# Mutating a nanobody against a YgiT-type zinc finger protein

The target is a bacterial YgiT-type zinc finger domain protein: MKIKNRKKEYDYGECEICNTSMEEKYIKQDFWIRGELIVVEDVPAGVCPQCGEKVVKADVGRRITRLLENTERIAKAPKISVPTIKFDKEKTEV

The binder starts as this nanobody, numbered sequentially along its chain: EVQLVESGGGVVQPGGSLRLSCAASGFTIGENFIYWYRQAAGIERELIASIFNPGLLMYVDSVKGRFTISRDNSENTMYLQMNSLRAEDTGLYYCAAINPQRDDSPEKIGYWGQGTLVTVSS

Every structure and change in binding described here comes from a computational model judging predicted interfaces, not from measurement.

## 1. How does Phe33→Met/Leu56→Ser/Ile98→Asn fare?

The binder's Phe33, in the CDR1 loop, rests against target Phe31, Ile33 and Leu68. Its Leu56, in CDR2, meets target Gln29, Phe31, Lys54 and Val56, while its Ile98, in CDR3, grazes target Thr65.

The variant ranks worse, so the start remains the working design. The model cannot place it confidently on the target. Losing hydrophobic surface is a plausible cause, though no single mutation can be blamed.

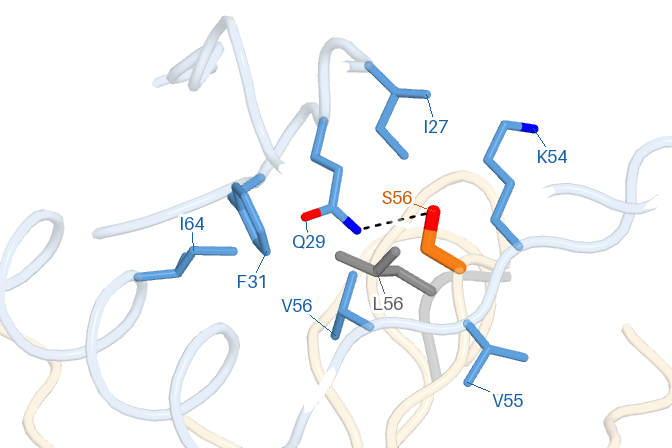
Leu56→Ser, with the old side chain in gray, the new one in orange, and target residues including Gln29, Phe31 and Val56 in blue. Each close-up shows one of several predicted models, with close polar atoms joined by dashes; the text goes by what most predictions agree on, which may be fewer bonds.

## 2. What comes of Thr28→Ile/Glu31→Leu/Asp103→Pro?

These binder positions are peripheral. In CDR1, Thr28 has no lasting contact and Glu31 brushes target Trp32. In CDR3, Asp103 just reaches target Arg34.

This combination ranks worse and yields no reliable pose. The old contacts are too slight to explain that, although proline restricts the backbone and might reshape CDR3.

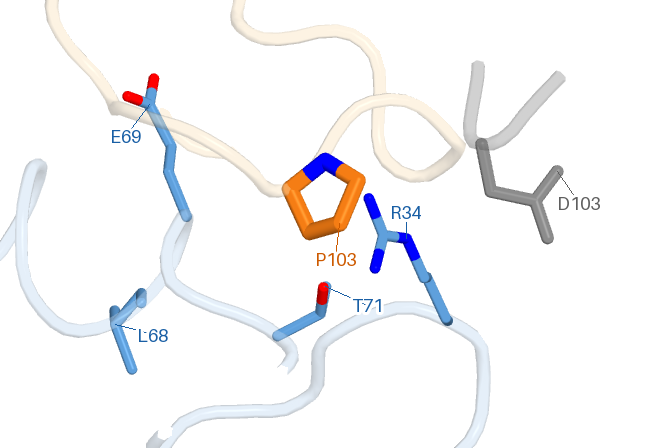
Asp103→Pro near target Arg34, Leu68 and Glu69, with the variant laid onto the earlier design's pose.

## 3. What does Phe52→Asn do?

Phe52, in the binder's CDR2, lies against target Phe31 and the helix residues Gly61 and Ile64.

With asparagine there, the design ranks worse, and its placement is uncertain. Glycine has no side chain, so it leaves room on a helix for a broad ring. A small polar amide probably covers that nonpolar patch poorly.

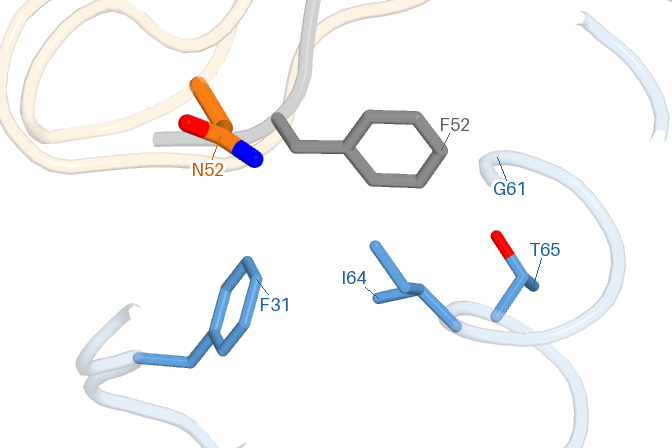
Phe52→Asn beside target Phe31, Gly61, Ile64 and Thr65.

## 4. Where does Gly55→Trp/Leu56→Trp/Leu57→Val land?

This stretch of CDR2 follows a target strand. Binder Gly55 skims target Lys54, and binder Leu56 sits among target Gln29, Phe31, Lys54 and Val56. Binder Leu57 touches target Glu53 while hydrogen-bonding, backbone to backbone, with target Lys54 and Val56.

It ranks far worse, and no trustworthy complex emerges. Adjacent tryptophans may be too bulky where the backbones run so close, though the valine could also contribute.

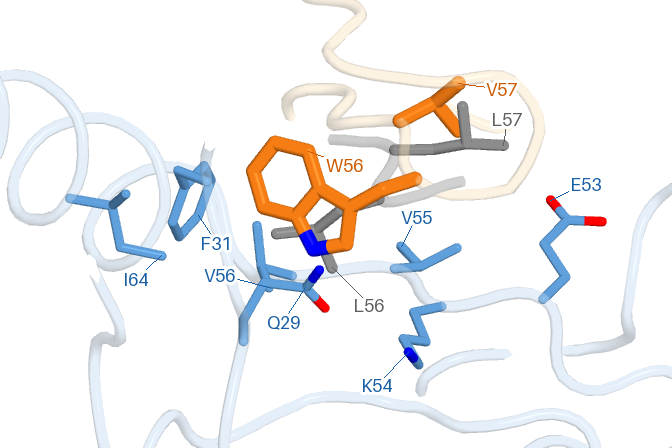
Leu56→Trp and Leu57→Val near target Phe31, Glu53, Lys54 and Val56.

## 5. What happens with Leu57→Tyr?

Here binder Leu57 changes alone. Its side chain leans on target Glu53, and its backbone pairs with target Lys54 and Val56.

Tyrosine ranks better and enters the working design. It keeps the backbone pairing and adds a hydrogen bond to target Glu53, which may explain the gain in this setting. Elsewhere, binder Phe52 loses touch with target Phe31, and binder Ser105 meets target Glu69. The binder's Glu107 also ends up near Glu69, putting like charges together.

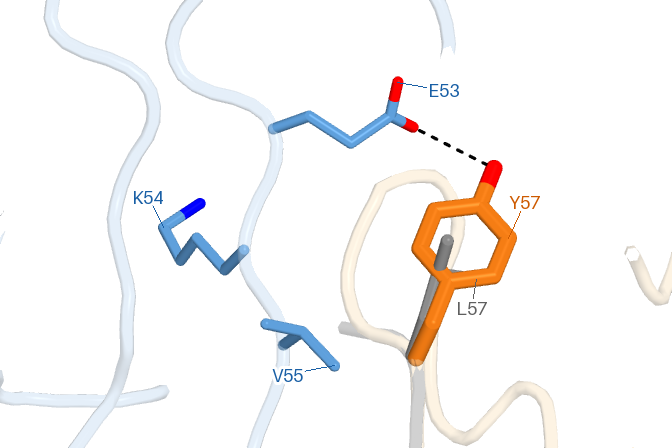
Leu57→Tyr alongside target Glu53, Lys54 and Val55.

## 6. How does Pro100→Val compare?

Pro100, in the binder's CDR3, forms a hydrogen bond between its backbone and that of target Arg34.

The mutation ranks worse and is set aside. Val100 only grazes Arg34, and binder Ser105 leaves target Glu69, although binder Tyr35 gains a hydrogen bond to target Thr65. With its present neighbors, the loop may rely on proline's rigidity to keep the backbone bond aligned.

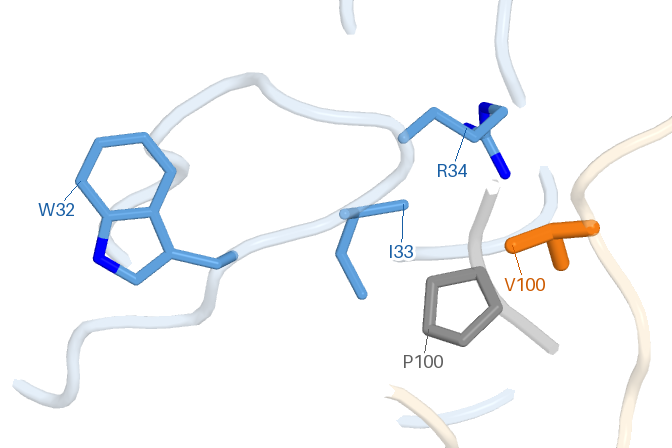
Pro100→Val next to target Trp32, Ile33 and Arg34.

## 7. What follows from Phe33→Trp/Leu56→Trp/Asp103→Asn?

Binder Phe33 covers target Phe31, Ile33 and Leu68, and binder Leu56 contacts target Gln29, Phe31 and Lys54. Asp103 in CDR3 has only a glancing contact with target Arg34.

The result ranks far worse, with no dependable pose to inspect. Both variants carrying Trp56 have fallen steeply, which suggests limited room there, but each includes other mutations.

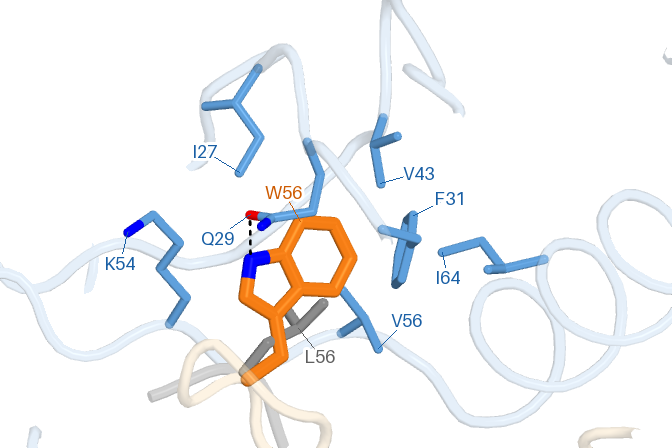
Leu56→Trp among target Ile27, Gln29, Phe31, Val43 and Val56.

## 8. What is the effect of Tyr35→His/Pro100→Asn/Ser105→Thr?

The binder's Tyr35, in CDR1, lightly touches target Thr65. In CDR3, Pro100 bonds to the backbone of target Arg34, and Ser105 rests on target Glu69.

This set ranks worse than the working design. Neither His35 nor Thr105 holds a steady contact. Asn100 touches target Ile33 and bonds to the backbone of target Trp32, but gives up the link to Arg34. As in trial 6, losing that link may be part of the cost.

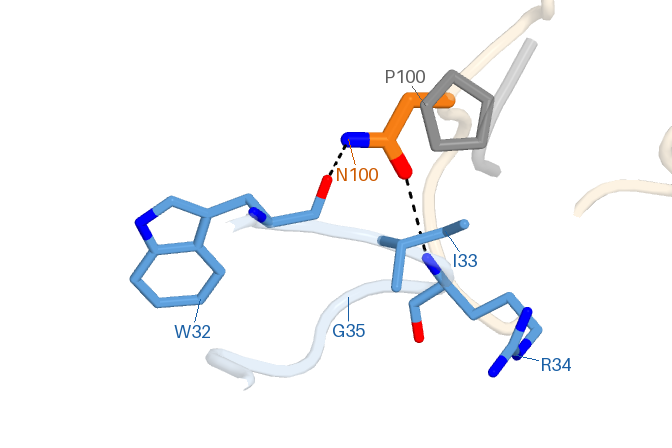
Pro100→Asn with target Trp32, Ile33, Arg34 and Gly35.

## 9. How does Pro54→Asn/Pro100→Val/Glu107→Leu fare?

Pro54, in the binder's CDR2, has no consistent partner. In CDR3, Pro100 holds its backbone bond to target Arg34, and Glu107 sits near the similarly negative target Glu69.

The trio ranks far better and is carried forward. Asn54 hydrogen-bonds to target Gln29 and the backbone of Asp30, and lies against target Phe31. Leu107 settles onto target Ile33, Arg34, Leu68 and Glu69. Val100 touches target Ile33 and this time keeps the Arg34 bond. Meanwhile, binder Phe52 regains target Phe31, and binder Asn53 shifts its hydrogen bond from the backbone of target Asp30 to that of Trp32.

New polar bonds, added hydrophobic contact and relief of charge repulsion could all contribute, and their shares cannot be separated. Since Val100 ranks worse alone, its effect appears to depend on its company.

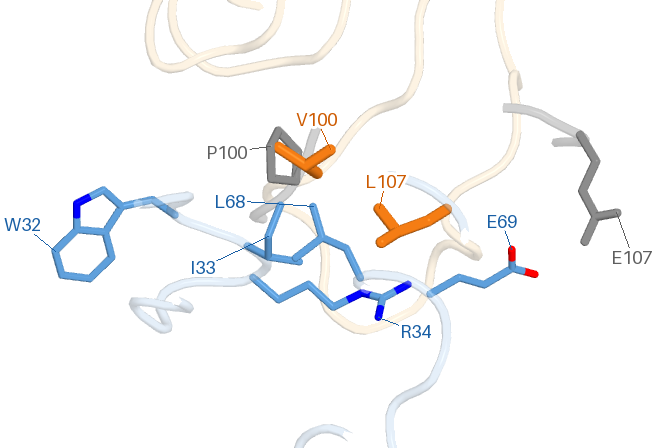
Glu107→Leu and Pro100→Val near target Ile33, Arg34, Leu68 and Glu69, with the old binder laid onto the new pose.

## 10. What comes of Gly55→Glu/Asp103→Tyr/Lys108→Arg?

Each of these binder residues makes only faint contact: Gly55 in CDR2 with target Lys54, and Asp103 and Lys108 in CDR3 with target Arg34 and Glu69, respectively.

The variant ranks worse. Tyr103 lies along target Arg34 and bonds to its backbone, and Arg108 forms a salt bridge with target Glu69, while Glu55 still hardly engages Lys54. However, hydrogen bonds disappear from binder Asn54 to target Gln29 and from binder Tyr59 to target Glu16. Gains at the rim may not repay a disturbed CDR2.

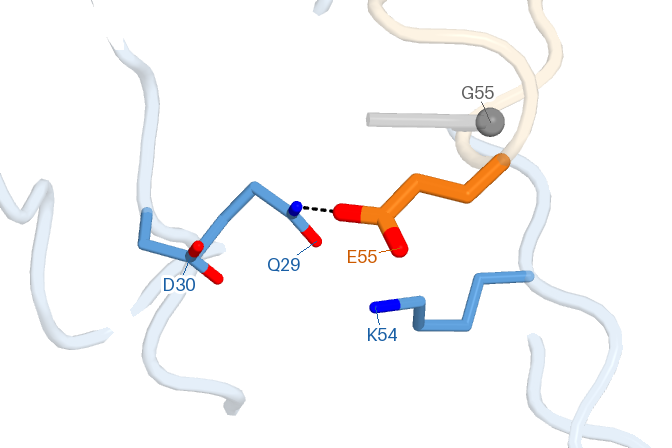
Gly55→Glu near target Gln29, Asp30 and Lys54.

## 11. What does Phe33→Asp do?

The binder's Phe33 still sits on target Phe31, Ile33 and Leu68, a hydrophobic patch where strand meets helix.

Aspartate ranks far worse, and the model finds no convincing placement. The likely reason is that it removes the ring's nonpolar contact and brings a charge that is costly to bury without a partner.

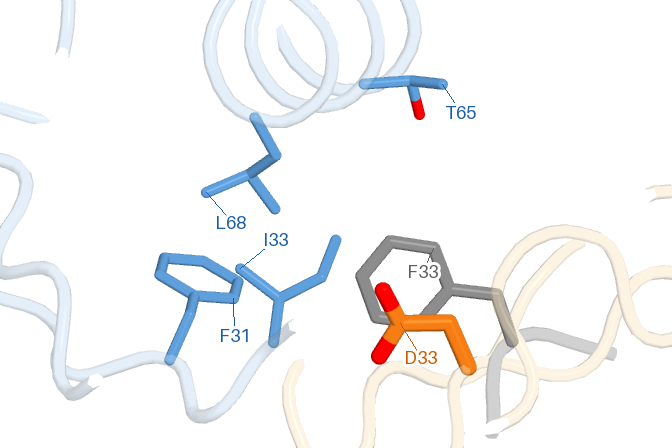
Phe33→Asp facing target Phe31, Ile33, Thr65 and Leu68.

## 12. Where does Tyr35→Arg/Leu56→Phe/Tyr59→Leu land?

Binder Tyr35 brushes target Thr65, and binder Leu56 nestles against target Gln29, Lys54, Val55 and Val56. Tyr59, in CDR2, hydrogen-bonds to target Glu16 and touches target Val55.

It ranks far worse. Arg35 bonds to target Thr65 and Phe56 reaches target Ile27, but Leu59 makes only marginal contacts. Binder Tyr57 loses its backbone bond to target Lys54, and binder Asn54 and Arg102 lose bonds to target Gln29 and Arg34, respectively. The larger residue at 56 may pry the paired backbones apart, though losing Tyr59 could matter as much.

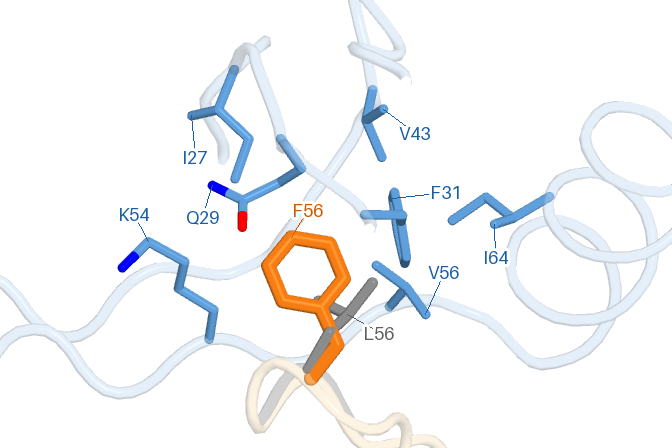
Leu56→Phe among target Ile27, Gln29, Phe31, Lys54 and Val56.

## 13. What happens with Asn53→Tyr?

Asn53, in the binder's CDR2, hydrogen-bonds to the backbone of target Trp32.

The tyrosine version ranks far worse. It still bonds to that backbone and even presses against Trp32, but binder Asn54 loses its bond to target Gln29, and binder Leu56 parts from target Val55. The ring may displace its neighbors, although these modest changes do not fully explain so large a drop.

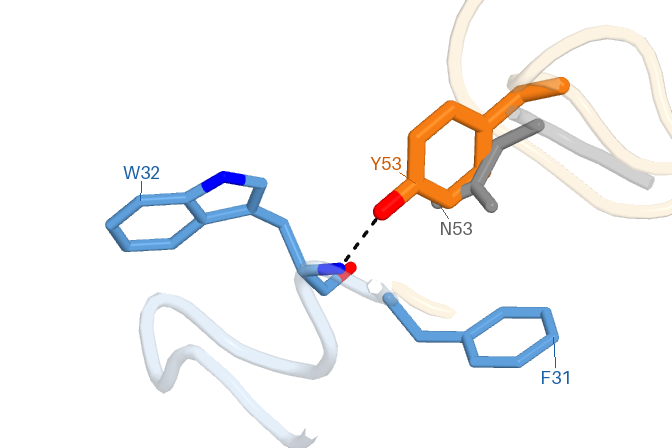
Asn53→Tyr beside target Phe31 and Trp32.

## 14. How does Phe52→Ile compare?

In the working design, binder Phe52 spans target Phe31 and Gly61.

Although also hydrophobic, isoleucine ranks far worse. It keeps Phe31 but no longer reaches Gly61. Binder Asn54 loses its bonds to target Gln29 and Asp30, and binder Asn53 switches back to the Asp30 backbone. Together with trial 3, this suggests that the site needs the ring's reach and flat shape.

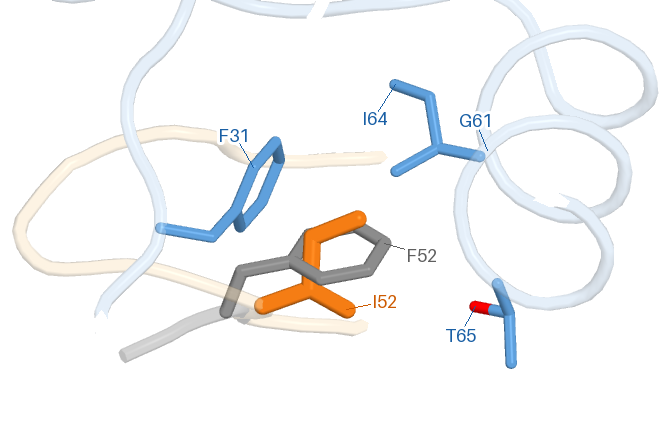
Phe52→Ile against target Phe31, Gly61, Ile64 and Thr65.

## 15. What follows from Gly55→Tyr/Leu56→Ile/Asp103→Tyr?

Binder Gly55 and Asp103 skim target Lys54 and Arg34, respectively. Binder Leu56 contacts target Gln29 and the strand from Lys54 to Val56.

This combination ranks far worse. Tyr55 makes a backbone bond with target Lys54, Tyr103 engages target Arg34, and Ile56 retains most of leucine's partners. Yet the bonds from binder Asn54 to target Gln29 and binder Tyr59 to target Glu16 vanish again. Replacing a flexible glycine, or branching close to the backbone at 56, may distort CDR2.

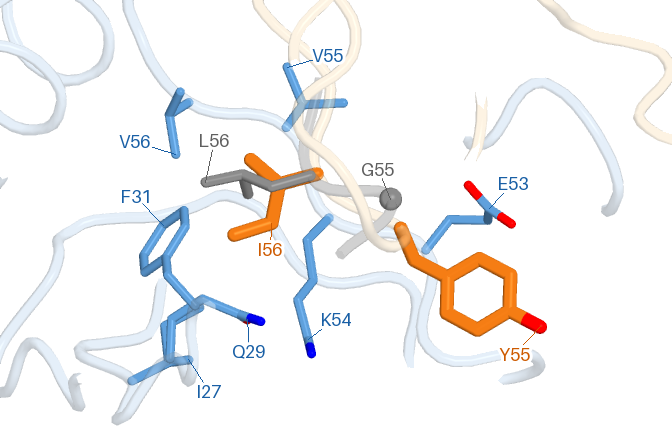
Leu56→Ile and Gly55→Tyr near target Gln29, Phe31, Lys54 and Val56.

## 16. What is the effect of Asn54→Leu?

Binder Asn54 touches target Phe31 and hydrogen-bonds to target Gln29 and the Asp30 backbone.

Leucine ranks worse, so asparagine stays. Leu54 lies against target Asp30, Phe31 and Trp32 but makes neither hydrogen bond. Because the side chains are similar in size, the comparison suggests that polar bonding is what suits this edge of the target strand.

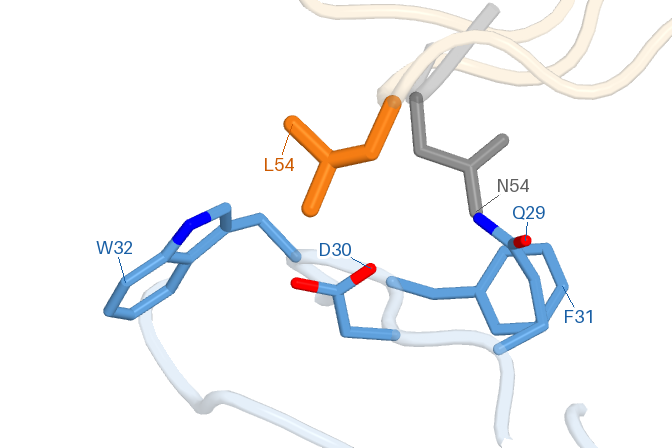
Asn54→Leu alongside target Gln29, Asp30, Phe31 and Trp32.

## 17. What does Tyr57→Leu do?

This mutation restores the starting residue. Binder Tyr57 now rests on target Glu16 and Val55, with its backbone still paired to target Lys54 and Val56.

The reversal ranks better and becomes the working design. Leu57 preserves the pairing and contacts target Glu53 and Val55, although binder Tyr59 loses its bond to target Glu16. Tyr57 no longer makes the Glu53 hydrogen bond seen in trial 5, so its advantage may have lapsed as the interface changed. The contacts do not clearly show why leucine comes out ahead.

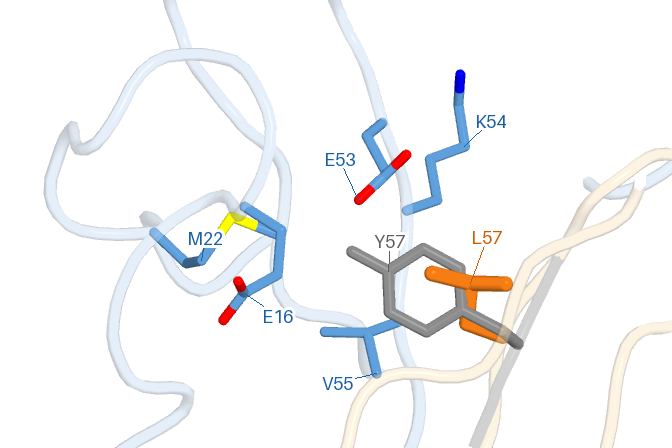
Tyr57→Leu with target Glu16, Met22, Glu53 and Val55.

## 18. How does Arg102→Trp fare?

Arg102, in the binder's CDR3, uses its backbone to hydrogen-bond with target Arg34.

The variant ranks about the same, and the working design keeps arginine. Trp102 loses the bond and only brushes Arg34, which suggests that this position contributes little to predicted binding.

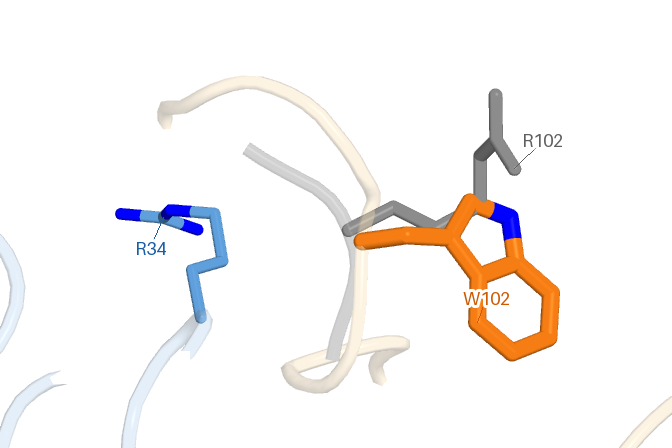
Arg102→Trp beside target Arg34.

## What does this target want from a binder?

The best design overall is the one from trial 17: EVQLVESGGGVVQPGGSLRLSCAASGFTIGENFIYWYRQAAGIERELIASIFNNGLLMYVDSVKGRFTISRDNSENTMYLQMNSLRAEDTGLYYCAAINVQRDDSPLKIGYWGQGTLVTVSS

It differs from the start by Pro54→Asn/Pro100→Val/Glu107→Leu, ranks far better, and has a confidently predicted interface.

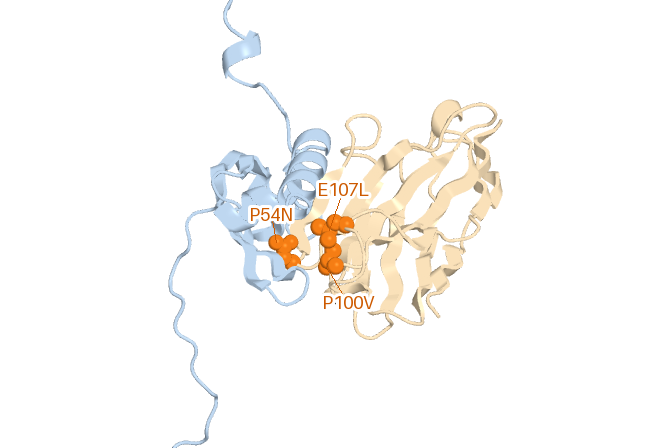
The whole final complex, with the target in pale blue, the binder in pale orange, and side chains that differ from the start as orange spheres.

The predictions favor hydrophobic cover for the target's Phe31, Ile33 and Leu68. Phenylalanine suits binder positions 33 and 52, with single mutations arguing against aspartate at the first and asparagine or isoleucine at the second. Binder Val100 and Leu107 extend that cover, keeping the backbone bond to target Arg34 and removing a negative charge beside target Glu69, though they are supported only as part of a combination.

Along the target's strands, the model prefers compact side chains and intact hydrogen bonds. That means asparagines at binder positions 53 and 54, and a backbone at 57 that pairs with target Lys54 and Val56, with leucine preferred there in the final setting. Binder Met58 and Tyr59 continue the interface toward target Ala58. The framework's Asp61, Lys64 and Thr68 bond to target Tyr10, Tyr12 and Glu16, respectively, though no trial tests them.

The predictions discourage a bulky ring at binder position 53, and every combination replacing its Gly55 or Leu56 ranks worse. They also argue against gaining contacts at the rim at the expense of CDR2, where losing the bond from binder Asn54 to target Gln29 repeatedly accompanies weaker predicted binding.